Nanobody design against a Bacillus cereus group-specific protein

The target is a group-specific protein from the Bacillus cereus group, or possibly one domain of it.

Target sequence: MEIEALIVQPKEDVLICNLPCTLEVFEGVLGGNVSLMDLPYGYVLICKENKGKQINKVILKRNIEDTFIVVKKDGETGSVMGVKEEKDLLVDIFSKEHIVEEDFDVLVNVLC

The site spans the target's strand residues E2, I7 and L15 through P20, its helical residues E24, V25, G28 and V29, and its loop residues Q9, E12, T22 and G31. The binder is a 112-residue nanobody, numbered sequentially rather than by an antibody scheme.

Starting nanobody: EVQLVESGGGLVQAGGSLRLSCVASGITGRSRFLAWYRQPPGNERDWVATIFITNPAYADSVKGRFTVSRDNAKNTLYLQMNSLEPEDTATYYCWDVQRNIWGQGTLVTVSS

The predicted pose of the binder on its target:
């Protein structure tokens, strides 16, 4: 099963990709074991478990290093799911170098 | 315009090997996220392998038997398939995950 997700590399434009929703693909994209960080509105940041070499973004006052993936979590099952029609708004959010909680508020008018 | 061209399919005995090629041109020659999928006769298209930059990932059913690799100088994605089984019979597709572009496919038939 494929999902639409954001791939955010250091110093690169944000990519929107359809990728297989499996741990092995996430590990392949990240180059290592994964760790999860909850984001506002049910989004999840998937990043490498070990410390990286390069600061990518500052998100909710945390330094996020190296490549990360942004997906959504199903509120009922807790399963990872794809982003949808709001994906262009997410690209705008994750194109910033410093992302605060209020940056996610643009999503309220589209999601809920 | 055709930007991904698969080749190397054919008829092979169980236990044999094949190497598939996918030549990428145009914008797909610059893509860093590529995949192999397969569609068994009468079934849905299934994920086989991905490569992100240099990092491969594999479906459980092919892990240890198949190897994905890329030759950037030739803009060619490879799938080395060893220890082939009749269940590997399918049309194999190259997919540019980043740009959502599919090749036309190459048929692999594994006889028992």
């Amino acid at each position: 099963m494929e999902i639409e997700a954001l791939i955010v590399q250091p110093k690169e434009d944000v990519l929107i990709c359809n990728l297989p929703c499996t741990l092995e693909v996430f590990e392949g994209v990240l180059g290592g074991n994964v760790s999860l960080m909850d984001l506002p509105y049910g989004y999840v940041l998937i990043c490498k478990e070990n410390k990286g070499k390069q600061i990518n973004k500052v998100i909710l006052k945390r330094n996020i290093e190296d490549t990360f993936i942004v997906v959504k979590k199903d509120g009922e099952t807790g399963s990872v799911m794809g982003v949808k029609e709001e994906k262009d708004l997410l690209v705008d959010i994750f194109s910033k170098e410093h992302i605060v909680e209020e940056d996610f508020d643009v999503l309220v008018n589209v999601l809920c | 315009e055709v930007q991904l061209v698969e080749s190397g399919g054919g008829l092979v005995q169980a236990g044999g090997s094949l190497r598939l090629s996918c030549v990428a041109s145009g914008i797909t020659g610059r893509s860093r996220f590529l995949a192999w999928y397969r569609q068994p006769p009468g079934n849905e298209r299934d994920w086989v392998a991905t490569i992100f930059i240099t990092n491969p990932a594999y479906a459980d059913s092919v892990k240890g038997r198949f190897t994905v690799s890329r030759d950037n100088a030739k803009n060619t994605l490879y799938l080395q398939m060893n220890s082939l089984e009749p269940e590997d019979t399918a049309t194999y597709y190259c997919w540019d995950v980043q740009r959502n572009i599919w090749g036309q496919g190459t048929l692999v038939t594994v006889s028992s």

All structures, gains and losses described here are computed, not measured. Every mutation is in the binder, and each variant is built on and compared with the working design, the best so far. At first this is the starting nanobody, which has no reliable modelled position on the target.

1. A57H, in CDR2, is predicted to weaken binding. It replaces a methyl group with a bulkier, polar ring, but neither version docks convincingly, so contacts cannot explain the loss.

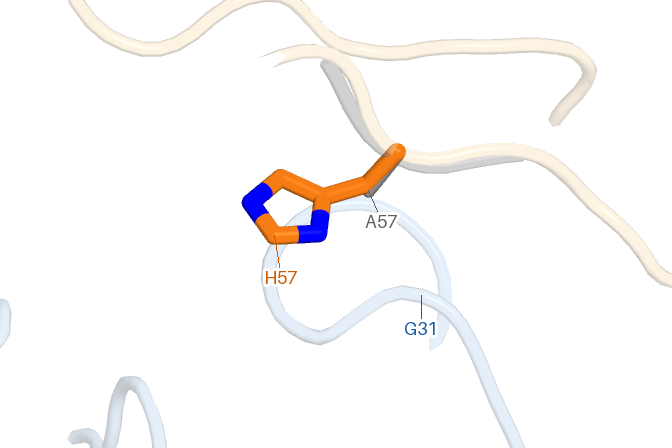
A57H near target G31, with the old binder laid onto the new pose, the old side chain gray, the new one orange and target residues blue. In every panel, a dashed line is a polar contact in that particular model; the description keeps to bonds found in a majority of the models.

2. For T50A, F52M and I53L together, the predicted effect is negative. CDR2 loses a hydroxyl and an aromatic ring, and the pose stays uncertain. No single mutation can be blamed.

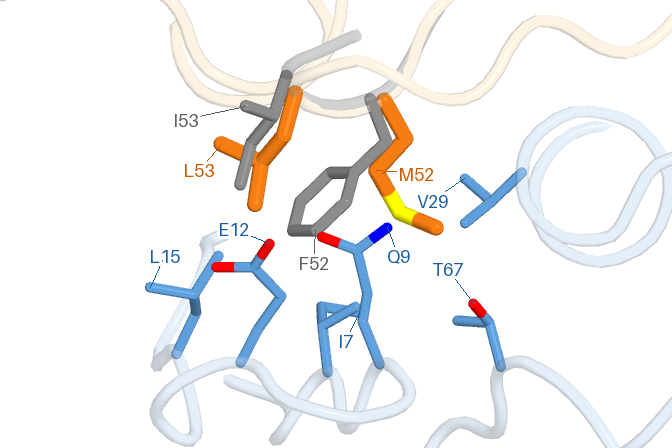
F52M and I53L with target I7, Q9, E12, L15 and V29, the old binder laid onto the new pose.

3. F33Y is predicted to destabilize the complex. It adds a hydroxyl to a CDR1 ring, and with no dependable pose before or after, the cause is unclear.

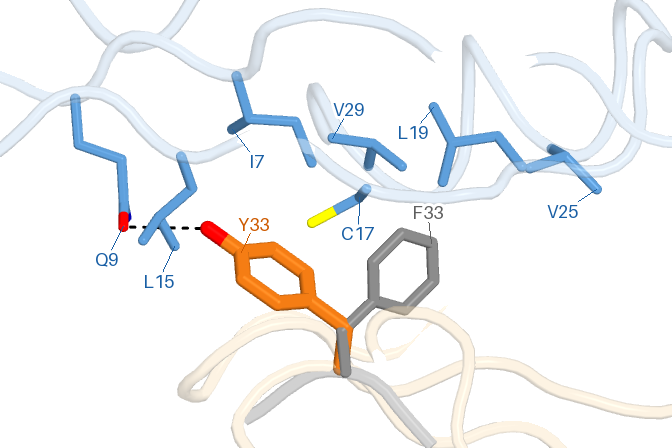
F33Y with target residues including C17, L19, V25 and V29.

4. With F52Y, the same substitution in CDR2, binding is predicted to weaken. The binder's placement remains unresolved and offers no explanation.

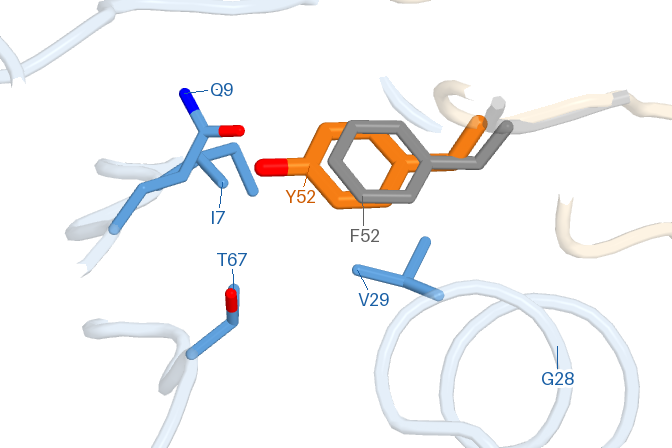
F52Y with target I7, Q9, G28, V29 and T67.

5. F33L, I53R and N100D together are predicted to stabilize the complex, and become the working design. A defined pose emerges: L33 in CDR1 rests against target L19, R53 in CDR2 grazes target Q9 and E12, and D100 in CDR3 makes no lasting contact. The leucine pair is a plausible hydrophobic match, but the gain belongs to the mutations as a set.

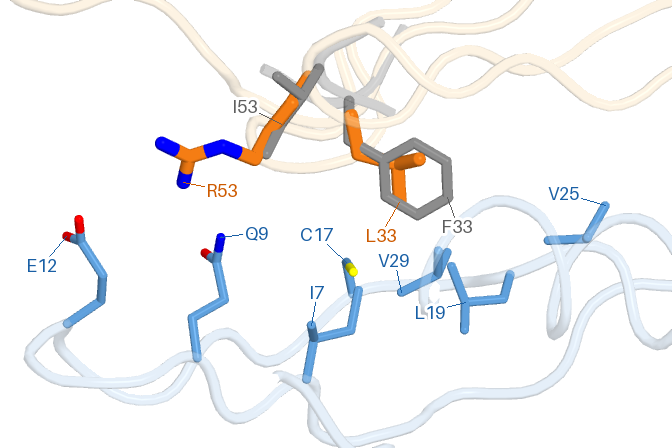
F33L and I53R with target residues including Q9, E12, C17 and L19.

6. Combining L33S, F52W and V97H is predicted to weaken binding sharply. Beforehand, L33 meets target L19, F52 lies against target I7, Q9 and V29, and V97 in CDR3 touches target C17 and N18. Afterwards no reliable pose remains. Lost hydrophobic contact and added bulk could both contribute.

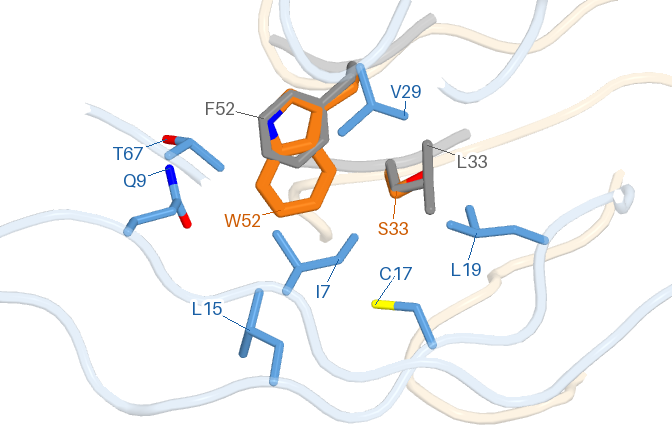
F52W and L33S with target residues including I7, Q9, L19 and V29.

7. The predicted effect of G29L, in CDR1, is strongly negative. The binder's G29 has no steady contact with the target, yet the pose becomes uncertain without it. Contacts do not explain this, though the loop may need a backbone shape that glycine adopts easily.

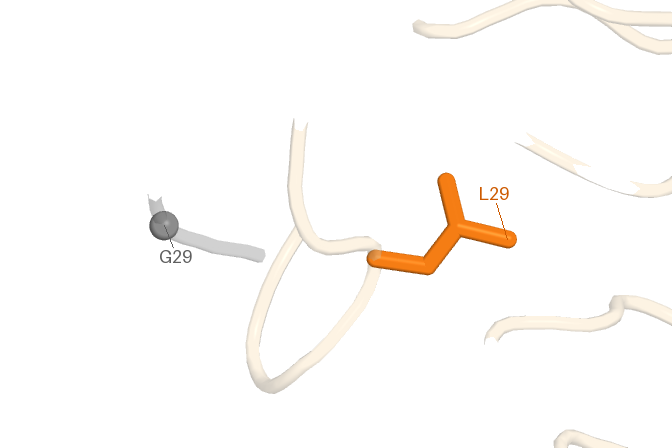
G29L, with the variant laid onto the earlier design's pose and no target residue close enough to draw.

8. T50S is predicted to destabilize the complex greatly. T50 only brushes target P20 and V25, but with serine the binder no longer docks convincingly. Since serine keeps the hydroxyl, threonine's methyl group may matter, either beside these nonpolar residues or in supporting CDR2.

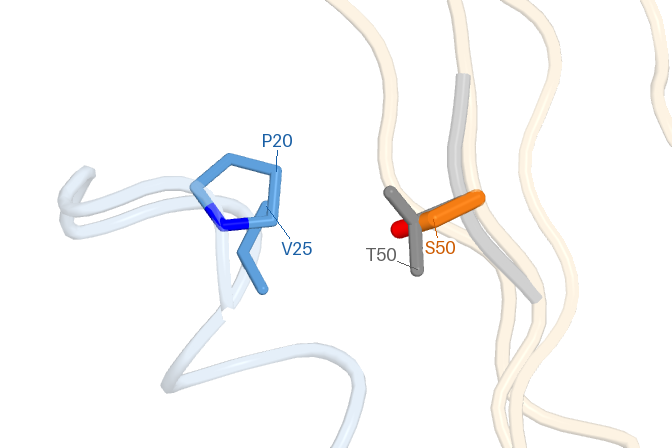
T50S with target P20 and V25.

9. N55S, in CDR2, is predicted to weaken binding by a wide margin. N55 sits against target G28 and hydrogen-bonds to its backbone, whereas the serine variant has no dependable pose. The shorter side chain may be unable to reach that backbone.

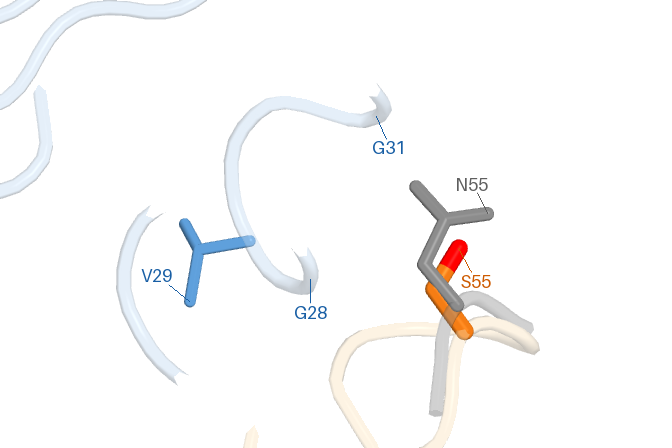
N55S with target G28, V29 and G31.

10. For R53N the predicted effect is positive, and the mutation is carried forward. Arginine makes glancing contact with target Q9 and E12, and asparagine with Q9 alone. Arginine had formed no salt bridge with E12, so there may be little to lose by removing its charge, but these faint contacts do not explain the gain.

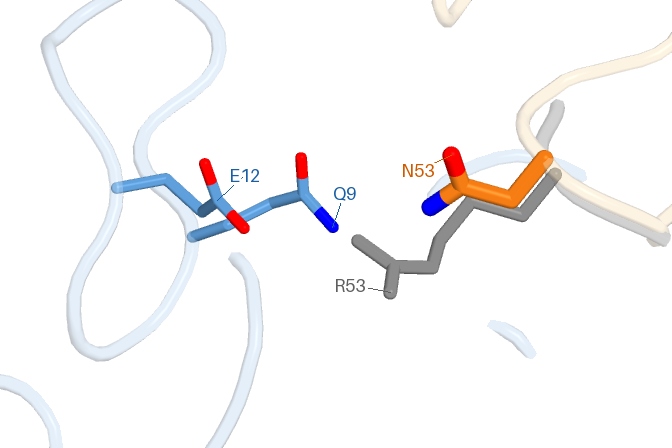
R53N with target Q9 and E12.

11. T50N, N53D and N55L together are predicted to destabilize the complex severely. The old residues touch target P20, V25 and Q9 lightly and hydrogen-bond to target G28, and the variant cannot be placed reliably. A leucine side chain cannot make that bond, and aspartate might repel target E12, but the effects cannot be separated.

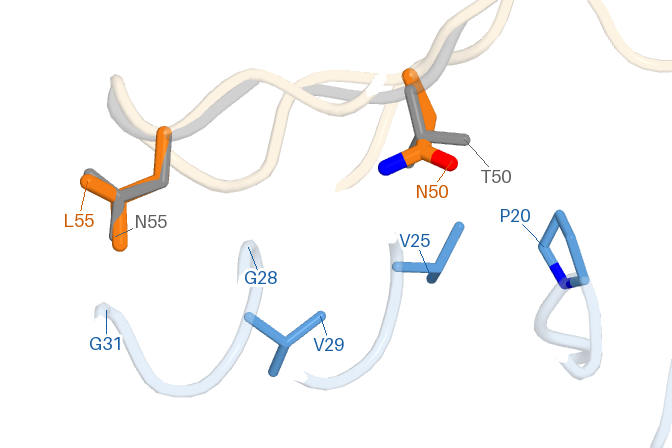
T50N and N55L with target P20, V25, G28, V29 and G31, the variant laid onto the earlier design's pose.

12. With Q98Y, in CDR3, binding is predicted to be much weaker. Glutamine lies against target L15, while tyrosine leaves the pose unresolved. A rigid ring may not fit where the slimmer, flexible side chain does.

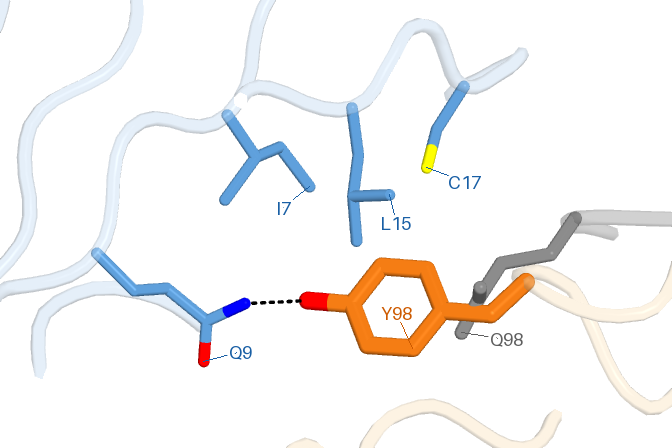
Q98Y with target I7, Q9, L15 and C17.

13. V97G is predicted to strengthen binding greatly, and joins the working design. Valine rested against target C17. Glycine instead uses its backbone to hydrogen-bond with target N18, including a backbone-to-backbone bond, so removing the side chain probably lets CDR3 approach the strand more closely.

Elsewhere, the binder's R32 gains a salt bridge with target E12, and L33 settles against target C17 and L19. R32 gives up its packing with target Q9 and N55 its packing with target G28, although both residues hydrogen-bond to those partners in the new design.

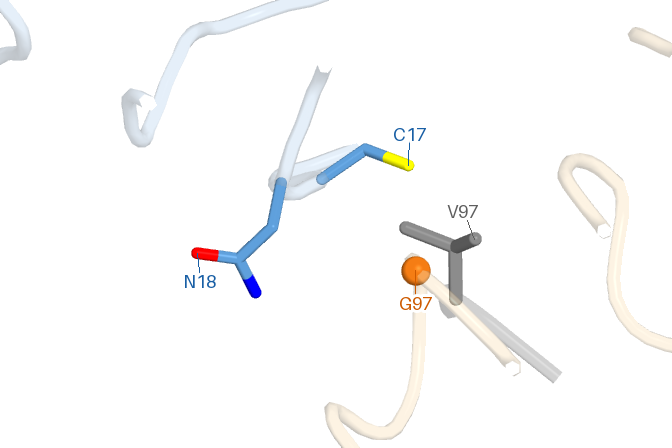
V97G with target C17 and N18.

14. L33T has a strongly negative predicted effect. Leucine's close contact with target C17 and L19 becomes a marginal touch on C17, N18 and L19. Threonine is probably too short and polar to fill this hydrophobic spot.

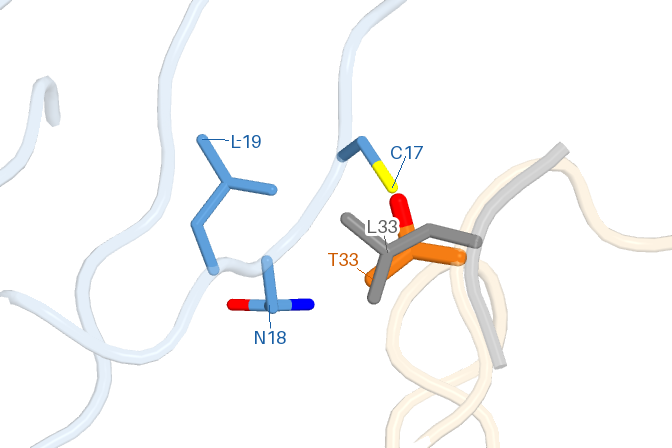
L33T with target C17, N18 and L19.

15. L33Y is predicted to destabilize the complex substantially. Tyrosine keeps the contact with target L19 but loses C17. The binder's F52 gains target L15, while its W47 loses target T22 and E24 and its W95 loses target L19. The larger ring seems to shift the binder, which together with the threonine result suggests a preference for leucine's size and shape.

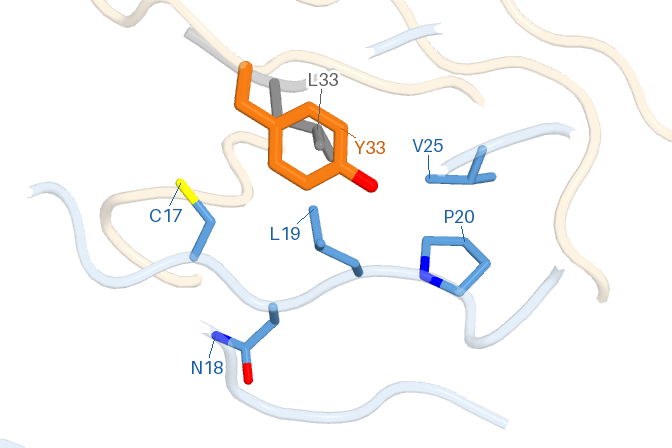
L33Y with target C17, N18, L19, P20 and V25.

16. G97Y is predicted to weaken binding markedly. Tyrosine lies against target C17, N18 and P20, but the backbone hydrogen bonds to N18 disappear. The binder's W47 also parts from target T22 and E24, and its W95 from target N18. As with valine, side-chain contact appears to be a poor substitute for close backbone pairing.

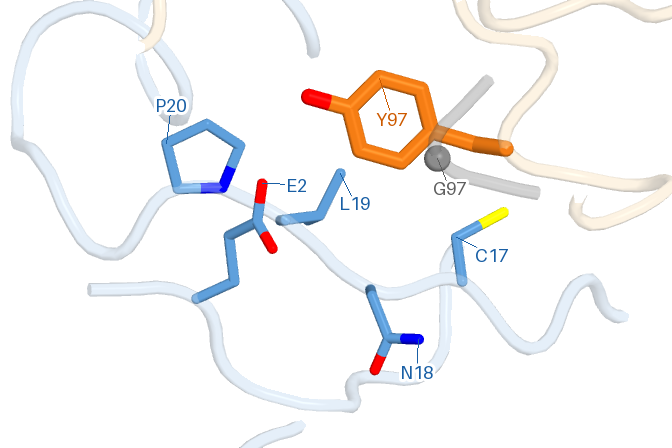
G97Y with target E2, C17, N18, L19 and P20.

17. For N55Y, the predicted effect is negative. The hydrogen bond to the backbone of target G28 gives way to a faint touch. Serine and tyrosine both offer a hydroxyl, yet neither replaces asparagine, which suggests that the length and geometry of its amide matter.

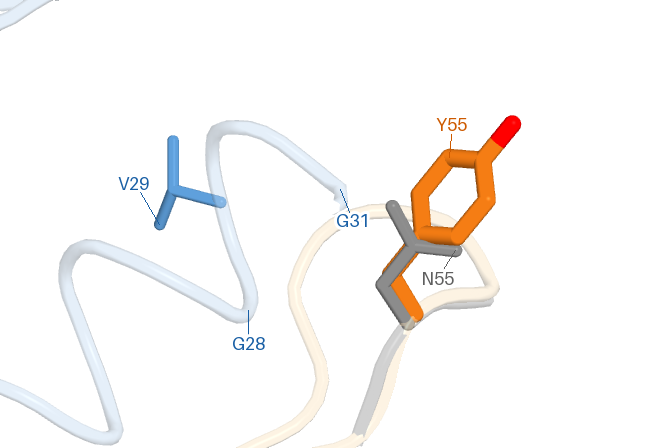
N55Y with target G28, V29 and G31.

18. R32H, F52A and G97S together are predicted to weaken binding drastically. Beforehand, R32 engages target Q9, E12 and L15, F52 covers target I7, Q9 and V29, and G97 pairs with target N18. The variant has no trustworthy pose. Histidine lacks arginine's reach and dependable charge, alanine lacks the ring, and serine may crowd the strand, but their shares of the loss are unknown.

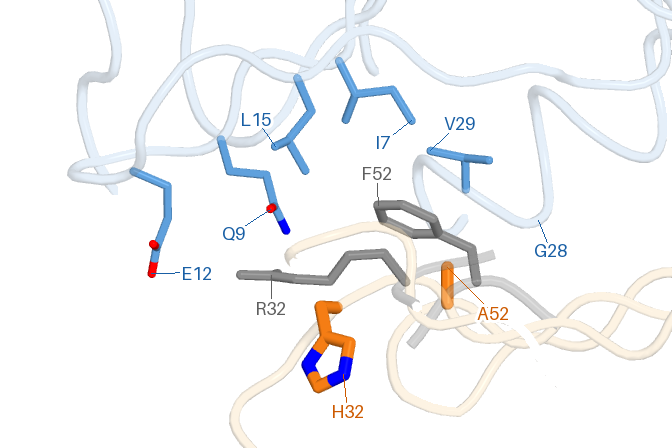
F52A and R32H with target I7, Q9, E12, L15, G28 and V29.

The best design overall is variant 13, which differs from the start by F33L, I53N, V97G and N100D. It is predicted to bind far more strongly than the starting nanobody, and its interface is modelled with confidence.

Final nanobody: EVQLVESGGGLVQAGGSLRLSCVASGITGRSRLLAWYRQPPGNERDWVATIFNTNPAYADSVKGRFTVSRDNAKNTLYLQMNSLEPEDTATYYCWDGQRDIWGQGTLVTVSS

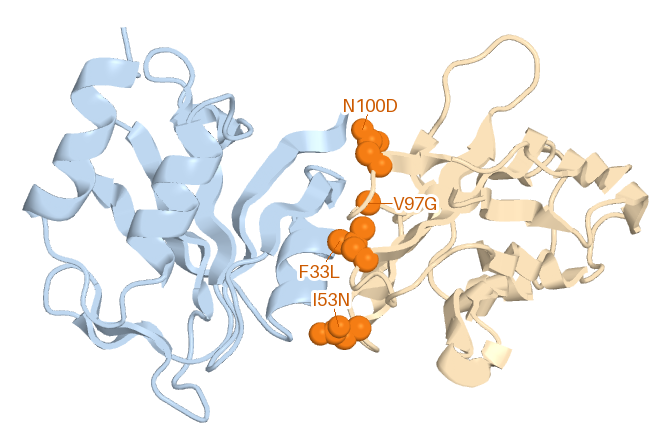
The whole final complex, with the target pale blue, the binder pale orange and side chains that differ from the start as orange spheres.

Along the target's strand, the predictions favor glycine at binder position 97, whose backbone can bond to target N18, and a medium-sized aliphatic leucine at 33 against target C17 and L19. Beside them, the binder's W95 covers target E2, N18, L19 and P20, and its Q98 meets target L15. At the target's helical residues, the predictions favor asparagine at 55 for the G28 backbone and threonine at 50 against V25.

The binder's R32 supplies a long, positive side chain for target E12 and Q9, though it was never mutated alone, and F52 supplies a nonpolar ring for target I7, Q9 and V29. The binder's small A57 meets target E24 and V25. In the framework, W47 spans target P20, T22, E24 and V25, and Y37 hydrogen-bonds to target E2. These framework residues and W95 are untested, as is the binder's D60, whose negative charge lies close to that of target E24.

The predictions favor asparagine over arginine at binder position 53 and keeping glycine at 29. They argue against valine or tyrosine at 97, threonine or tyrosine at 33, tyrosine at 55 or 98, and shortening 50 or 55 to serine.